User: The target is a sulfotransferase family protein from an unclassified Alcanivorax.

Target sequence: MIFIHVPKNAGRSIYKSVFGEDGRHIQLKRYCLYDKGSVNSFYKFAVVRDPVDRFVSAFNGLKGSANSDGDYDKFVRRYIDPFSDVVDFLEWMMESDKNTRMVLKWVHFYPQYKWVSLYGRGVSVDKILKFEKLAEDWPLFAKENGFSPELSFVGKGRKAAEKITKEHVEFIRSIYRKDCDLFSY

Starting minibinder: MEEKIETIIVNGKETTVKFKAIPLKGGRVFVFFKYDDDGEEVEDPAIKLFIKLQKELLKKLKQ

In silico complex, binder last:
């Protein structure tokens, strides 16, 4: 069984609770490059999240987090830190499709369905869990598969006050429309 | 929990790959791997090693 660790969807909590440490973000298609037949036979699951909540969490988690000179830190300083809040960031994205496309290429904003999809086949994991239902569904999933049902949430107290308008919500849902449609958000 | 630490060489540089596995019902395993963050060049060899180790473990559990 492989966990597809989609960014911002409690994957750190899952890896820490099960294995005692955090893991890597690897797209399903990356596994399939090397042995598609074997990877297709492996049981795979992922966690998905409301695209609006995931977007806001990604911005707030990145804001002010640059502490070095790597590609992560360059992205944060260039495209996150210049904005006072998520509203200003959204307004800048709404000004240009080029701005939006650039942001969506970044790992924390990359559409969730692309993490769990194969070209020409769509979503290709065996189980999708919803972030919003993990407290109820994770113990059942663990029991069904025969591993520990414990899940210790990490970073749960980091929610920022929501300032976004209905127009901002509609914009986020439009840029993540496939995620909304495929995962019933 | 089974744990393995492997060293691979990518472009003359050593990197560490950690593999962990927890037994599941029906002779399955829940697997984890982690590699040092040396960029995309390391990721591909690490994924190849992970798939190999998972296949080997699944064969042993069928015996």
């Amino acid at each position: 069984m492989i966990f597809i660790h989609v960014p911002k969807n409690a994957g750190r909590s899952i890896y820490k609770s099960v294995f005692g440490e955090d893991g890597r973000h690897i797209q399903l298609k990356r596994y399939c490059l090397y042995d598609k037949g074997s990877v297709n036979s492996f049981y795979k699951f992922a966690v998905v999240r409301d695209p609006v909540d995931r977007f806001v969490s990604a911005f707030n988690g990145l804001k002010g987090s640059a502490n070095s000179d790597g590609d992560y830190d360059k992205f944060v300083r260039r495209y996150i830190d210049p904005f006072s809040d998520v509203v200003d960031f959204l307004e800048w994205m709404m000004e240009s499709d080029k701005n939006t496309r650039m942001v969506l290429k970044w790992v924390h904003f990359y559409p969730q369905y692309k993490w769990v999809s194969l070209y020409g086949r769509g979503v290709s994991v065996d189980k999708i869990l919803k972030f919003e239902k993990l407290a109820e569904d994770w113990p059942l999933f663990a029991k069904e598969n025969g591993f520990s049902p414990e899940l210790s949430f990490v970073g749960k107290g980091r929610k920022a006050a929501e300032k976004i308008t209905k127009e901002h919500v509609e914009f986020i849902r439009s840029i993540y429309r496939k995620d909304c449609d495929l995962f019933s958000y | 929990m089974e744990e393995k630490i492997e060293t691979i060489i990518v472009n003359g540089k050593e990197t560490t790959v950690k593999f962990k596995a927890i037994p599941l019902k029906g002779g399955r395993v829940f697997v984890f791997f982690k590699y040092d963050d040396d960029g995309e060049e390391v990721e591909d060899p690490a994924i190849k090693l992970f798939i190999k180790l998972q296949k080997e473990l699944l064969k042993k559990l069928k015996q």

All structures and binding effects here are computed, and none has been tested experimentally.

What does F32N do? The binder's strand residue Phe32 lies against target Tyr15, Phe19 and the Glu21–Gly23 loop.

Expert: The candidate ranks higher and becomes the current lead. Asn32 still touches target Tyr15 and Phe19, and hydrogen-bonds to Glu21 and the Asp22 backbone. An amide probably suits this polar loop better than a ring does.

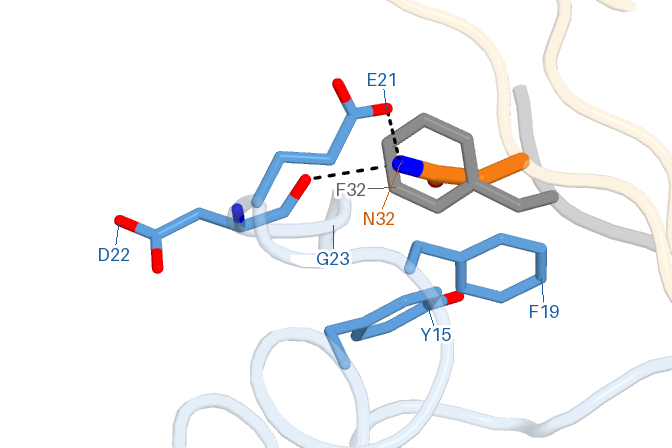
F32N beside target Tyr15, Phe19 and Glu21, with the old side chain gray, the new orange and the target blue. Each close-up shows one of several predicted models, with close polar atoms joined by dashes; a bond that most other predictions lack is treated as absent in the text.

User: Next door, binder Phe33 rests on target Arg24 and Ile26. What about F33E?

Expert: Computed binding goes down sharply, and no reliable complex emerges. Glutamate could pair with arginine, but the ring's nonpolar cover over target Ile26 seems to matter more.

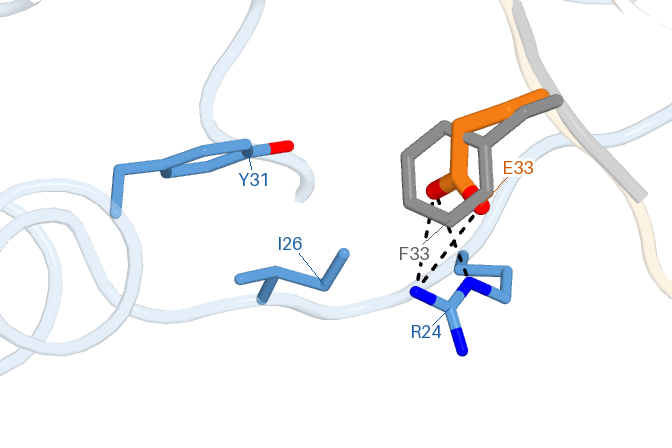
F33E near target Arg24, Ile26 and Tyr31.

User: And L24V, F30W and K48L together? Binder Leu24 touches target Met1, Asn145 and Phe147; Phe30 nestles among target Met1, Phe3, Val18, Phe19 and Phe45; Lys48 meets target Tyr34.

Expert: This ranks far lower, with no dependable pose. Tryptophan may overfill the hydrophobic pocket, though the three effects can't be separated.

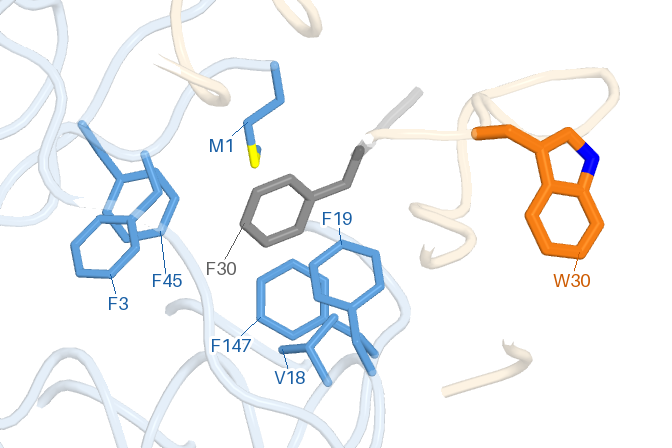
F30W overlaid on the lead's pose, near target Phe3, Phe19 and Phe45.

User: Binder Lys34, on a strand, contacts target Glu21. How does K34S fare?

Expert: The ranking is essentially unchanged, so the lead stays. Ser34 only grazes target Glu21, suggesting that the lysine adds little.

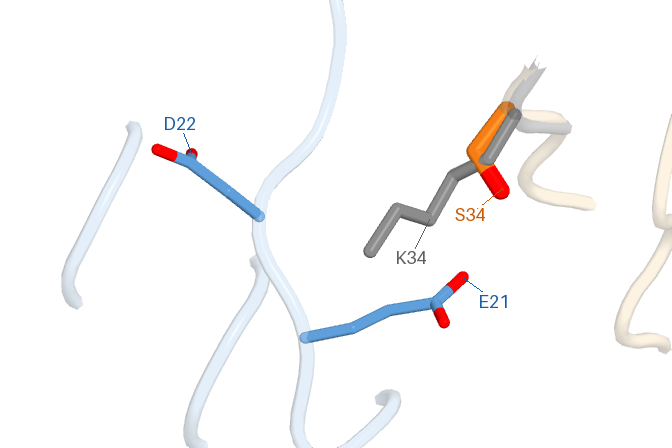
K34S beside target Glu21 and Asp22.

User: What of V29A, K34R and K55R? Binder Val29 shares a backbone hydrogen bond with target Met1, Lys34 touches target Glu21, and helical Lys55 salt-bridges target Asp35 while contacting Ser38 and Phe42.

Expert: Computed binding drops steeply, and the binder can't be placed with confidence. Both arginines preserve the charge, and no contacts are available to explain the drop.

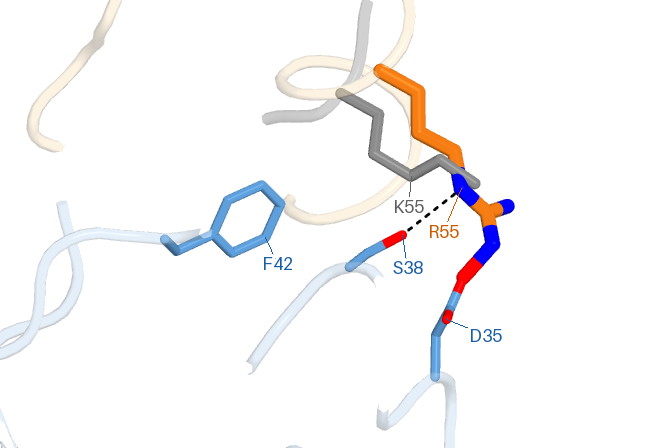
K55R near target Asp35, Ser38 and Phe42.

User: Binder Asp37, in a loop, has no consistent target contact in the current lead. Does D37S matter?

Expert: It ranks about level and isn't kept. Ser37 also makes no lasting contact, which probably explains the tolerance.

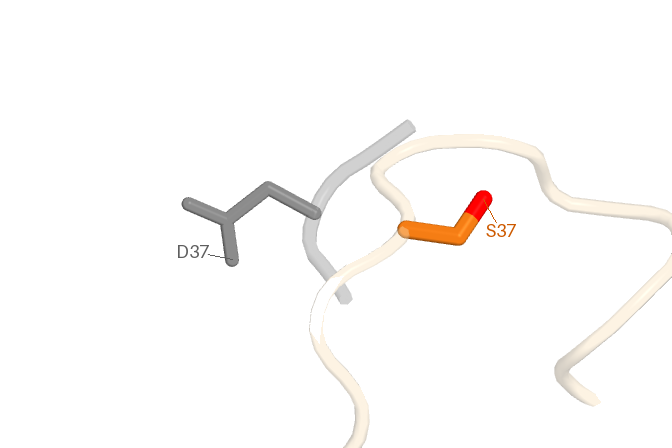
D37S, with no target residue close enough to draw.

User: How about F33W, F50I and L58F? Binder Phe33 covers target Arg24 and Ile26, while on the helix Phe50 meets target Ile2 and Tyr31, and Leu58 meets target Phe42.

Expert: The candidate ranks much lower. Trp33 retains both partners, but Ile50 only skims target Ile26 and Tyr31, and Phe58 finds no stable partner. Weaker helix packing is a plausible cause.

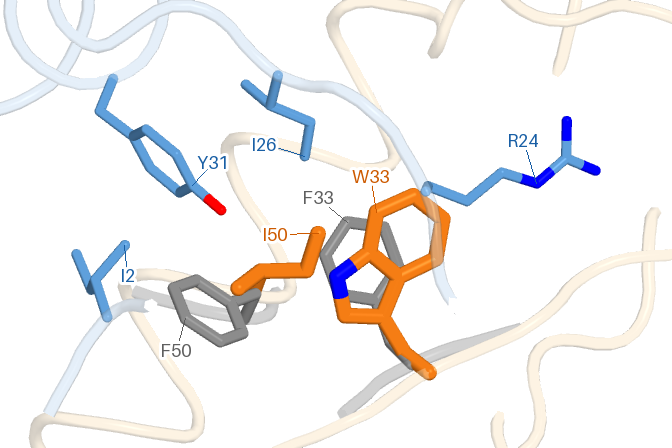
F33W and F50I near target Ile2, Arg24, Ile26 and Tyr31.

User: Consider L24N, R28N and I51K. Binder Leu24 contacts target Met1, Asn145 and Phe147; Arg28 touches target Tyr43 and hydrogen-bonds to Asn145; Ile51 sits against target Asp35, Val39 and Phe42.

Expert: Computed binding falls a long way, leaving no trustworthy pose. Burying lysine against target Val39 and Phe42 could be costly despite the nearby aspartate, but the other substitutions may contribute.

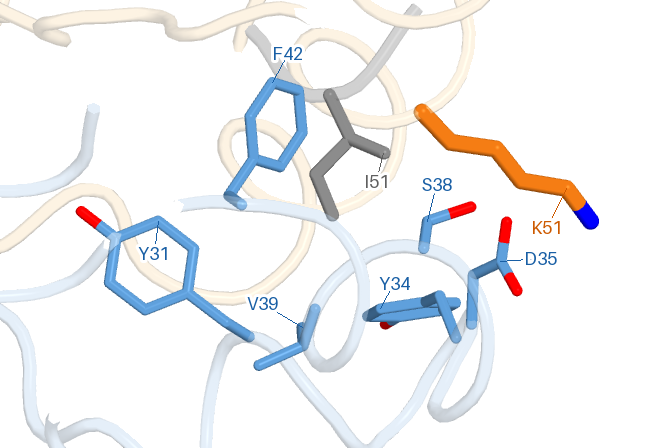
I51K near target Asp35, Val39 and Phe42.

User: What happens with M1Q, Y35T and I47L? The binder's Met1 touches target Phe19, its loop residue Tyr35 leans on and hydrogen-bonds to target Arg24, and its Ile47 contacts target Ile26, Tyr31 and Tyr34.

Expert: They rank far below the lead. Leu47 keeps those neighbors and adds target Arg30, but Gln1 loses contact and Thr35 scarcely reaches target Arg24. Binder Glu43 also loses its salt bridge to Arg30. These losses may add up.

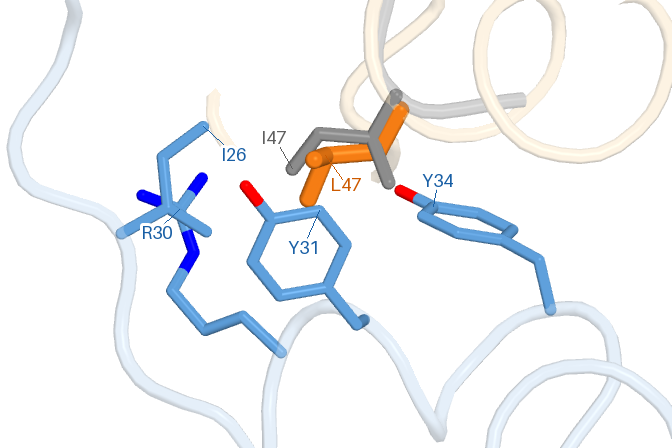
I47L among target Ile26, Arg30, Tyr31 and Tyr34.

User: And V29A, D37S and Q54I? Binder Val29 pairs its backbone with target Met1, Asp37 has no regular partner, and helical Gln54 touches target Phe42 and hydrogen-bonds to the target's Met1 backbone.

Expert: Computed binding goes up, and all three enter the current lead. Ala29 preserves the backbone pairing, Ser37's backbone bonds to target Arg24, and Ile54 fits against target Ile2 and Phe42. That hydrophobic fit may help, though it isn't isolated. Binder Asn32 loses its bond to target Glu21, so that bond looks dispensable.

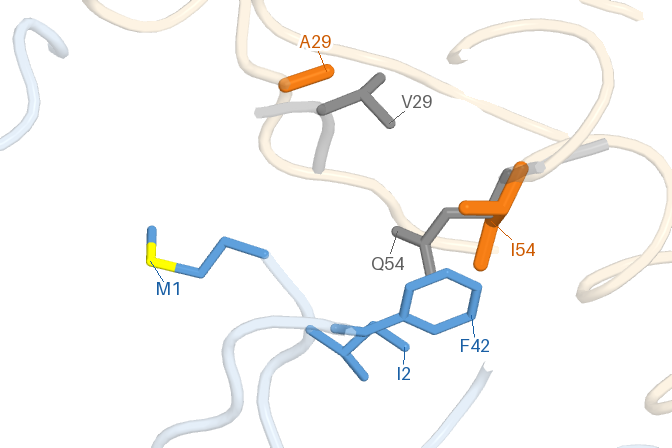
Q54I and V29A near target Met1, Ile2 and Phe42.

User: What about T7I, I8V and K55R? Binder Thr7 and Ile8 lie on a strand off the interface, and Lys55 salt-bridges target Asp35.

Expert: This one ranks lower. Arg55 maintains the bridge, and Ile7 and Val8 remain out of contact. Binder Phe33 loses target Tyr31 and binder Asp38 loses target Arg24, but the link to these substitutions is unclear.

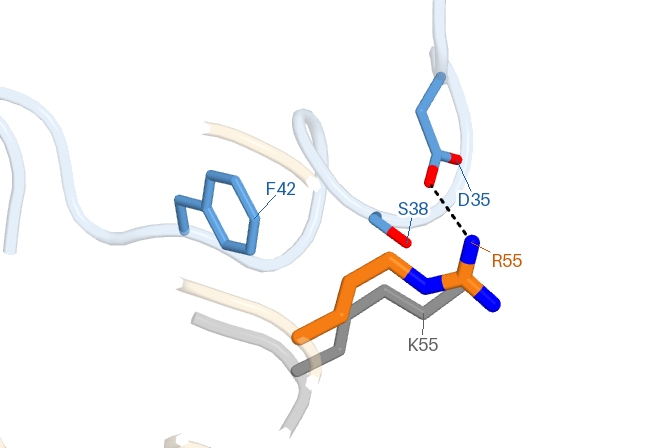
K55R beside target Asp35, Ser38 and Phe42.

User: How do K34E, D38T and I54L compare? Binder Lys34 brushes target Glu21 and Asp22, loop residue Asp38 salt-bridges target Arg24, and Ile54 contacts target Ile2 and Phe42.

Expert: Computed binding goes down heavily. Leu54 keeps both partners, but Thr38 gives up the bridge and Glu34 sits near the target's acidic Glu21 and Asp22. Poorer charge matching is a likely contributor.

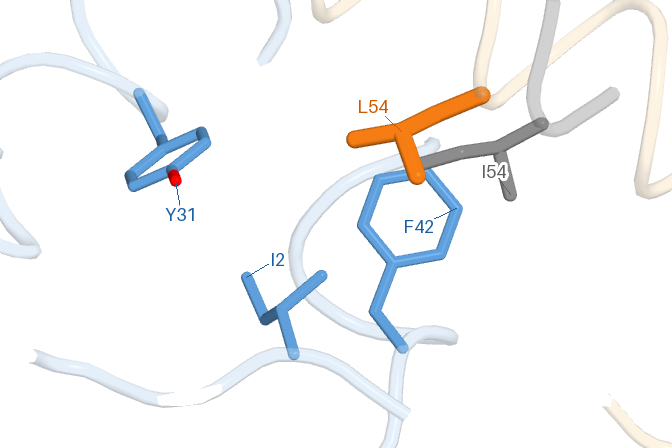
I54L near target Ile2, Tyr31 and Phe42.

User: And K25F, F30L and E43D? Binder Lys25, in a loop, hydrogen-bonds to the backbone of target Lys143 and Asn145; Phe30 fills the target's hydrophobic pocket; Glu43 touches target Ile26 and salt-bridges Arg30.

Expert: The lead stays, as this ranks lower. Phe25 retains the bond to target Asn145 but not Lys143, Leu30 misses target Phe3 and Phe45, and Asp43 hardly meets target Arg30. The shorter side chains at 30 and 43 may lack reach.

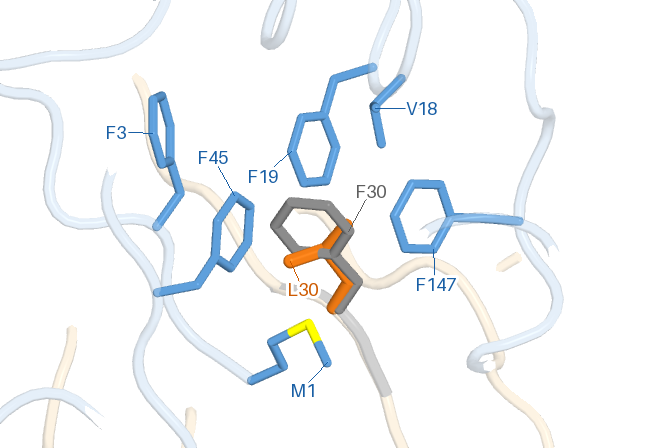
F30L among target Phe3, Phe19, Phe45 and Phe147.

User: What do D38E, I47W and I54V do? Binder Asp38 pairs with target Arg24, Ile47 lies on target Ile26, Tyr31 and Tyr34, and Ile54 on target Ile2 and Phe42.

Expert: Computed binding declines greatly. Glu38 loses the bridge, Val54 loses target Ile2, and Trp47 trades target Ile26 for Asp35 and Val39. Its bulk may shift the helix, since binder Asp44, Lys48 and Phe50 also lose contacts.

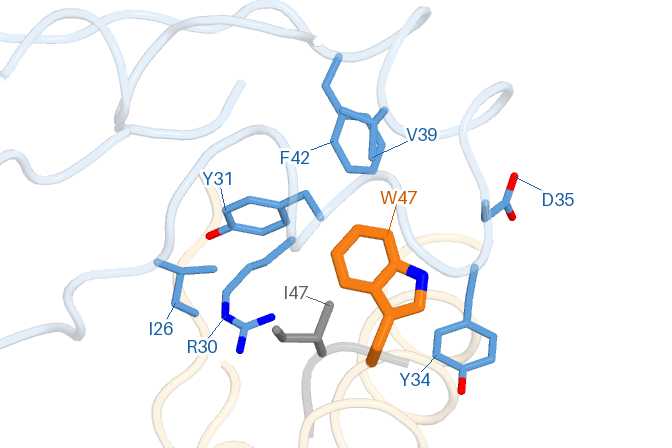
I47W near target Ile26, Tyr31, Tyr34 and Val39.

User: How about L24A, K34S and L58E? Binder Leu24 touches target Met1, Asn145 and Phe147, Lys34 grazes target Glu21 and Asp22, and Leu58 rests on target Phe42.

Expert: The candidate ranks higher and takes over as the current lead. Ala24 still meets target Met1 and Phe147, Ser34 just brushes target Glu21, and Glu58 hydrogen-bonds to the target's Met1 backbone. Binder Arg28 settles against target Met1 and Tyr43. K34S alone was neutral earlier, so the other two are likelier sources of the gain.

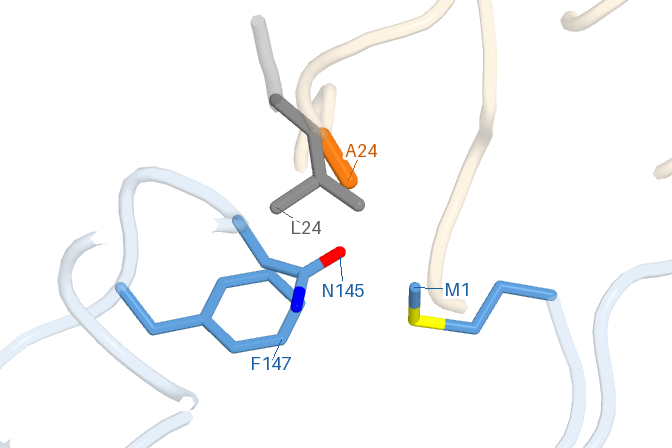
L24A beside target Met1, Asn145 and Phe147.

User: What about F30A, F33I and E58L? Binder Phe30 occupies the pocket, Phe33 covers target Arg24 and Ile26, and Glu58 bonds to target Met1.

Expert: It ranks far lower. Ala30 reaches only target Phe19 and Phe147, Ile33 makes just glancing contacts, and Leu58 swaps the hydrogen bond for contact with target Phe42. Removing both rings probably leaves the interface underfilled.

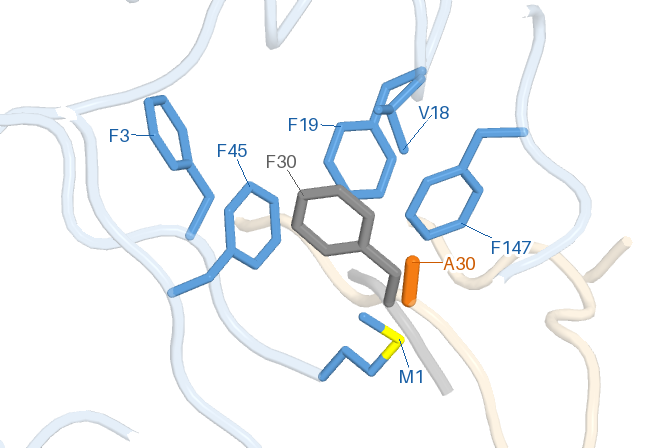
F30A among target Phe3, Phe19, Phe45 and Phe147.

User: Which design is best overall, and what does this target want?

Expert: The best carries L24A, V29A, F32N, K34S, D37S, Q54I and L58E. It ranks far higher than the start, with a confidently predicted interface.

Final sequence: MEEKIETIIVNGKETTVKFKAIPAKGGRAFVNFSYDSDGEEVEDPAIKLFIKLIKELEKKLKQ

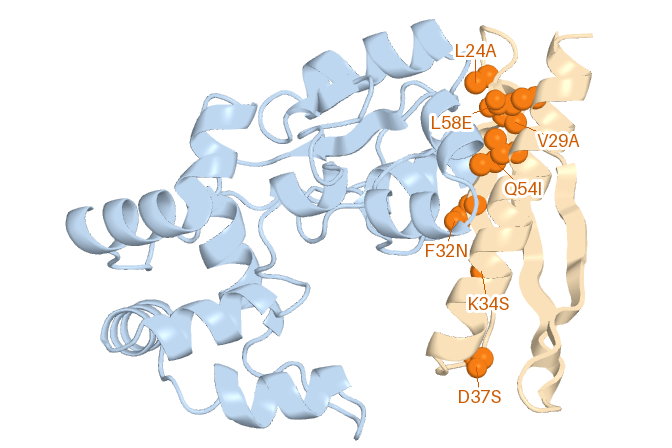
The final complex, with the target pale blue, the binder pale orange and changed side chains as orange spheres.

The predictions favor a binder strand that pairs its backbone with target Met1 and presents two phenylalanines: Phe30 in the pocket lined by target Phe3, Phe19, Phe45 and Phe147, and Phe33 over target Arg24 and Ile26. Between them, polar Asn32 suits the target's acidic loop, while small residues suffice at binder positions 24, 29, 34 and 37.

Along the binder's helix, they favor hydrophobic Ile47, Phe50, Ile51 and Ile54 against target Ile2, Ile26, Tyr31, Tyr34, Val39 and Phe42. Polar partners flank this patch: binder Glu43 and Asp44 for target Arg30, Lys55 for target Asp35, and Glu58 for the target's Met1 backbone.

They disfavor glutamate at binder position 33. With less certainty, because these substitutions come in groups, they also argue against resizing binder Phe30, putting tryptophan at 47 or lysine at 51, and placing an acid at 34 beside the target's acidic loop.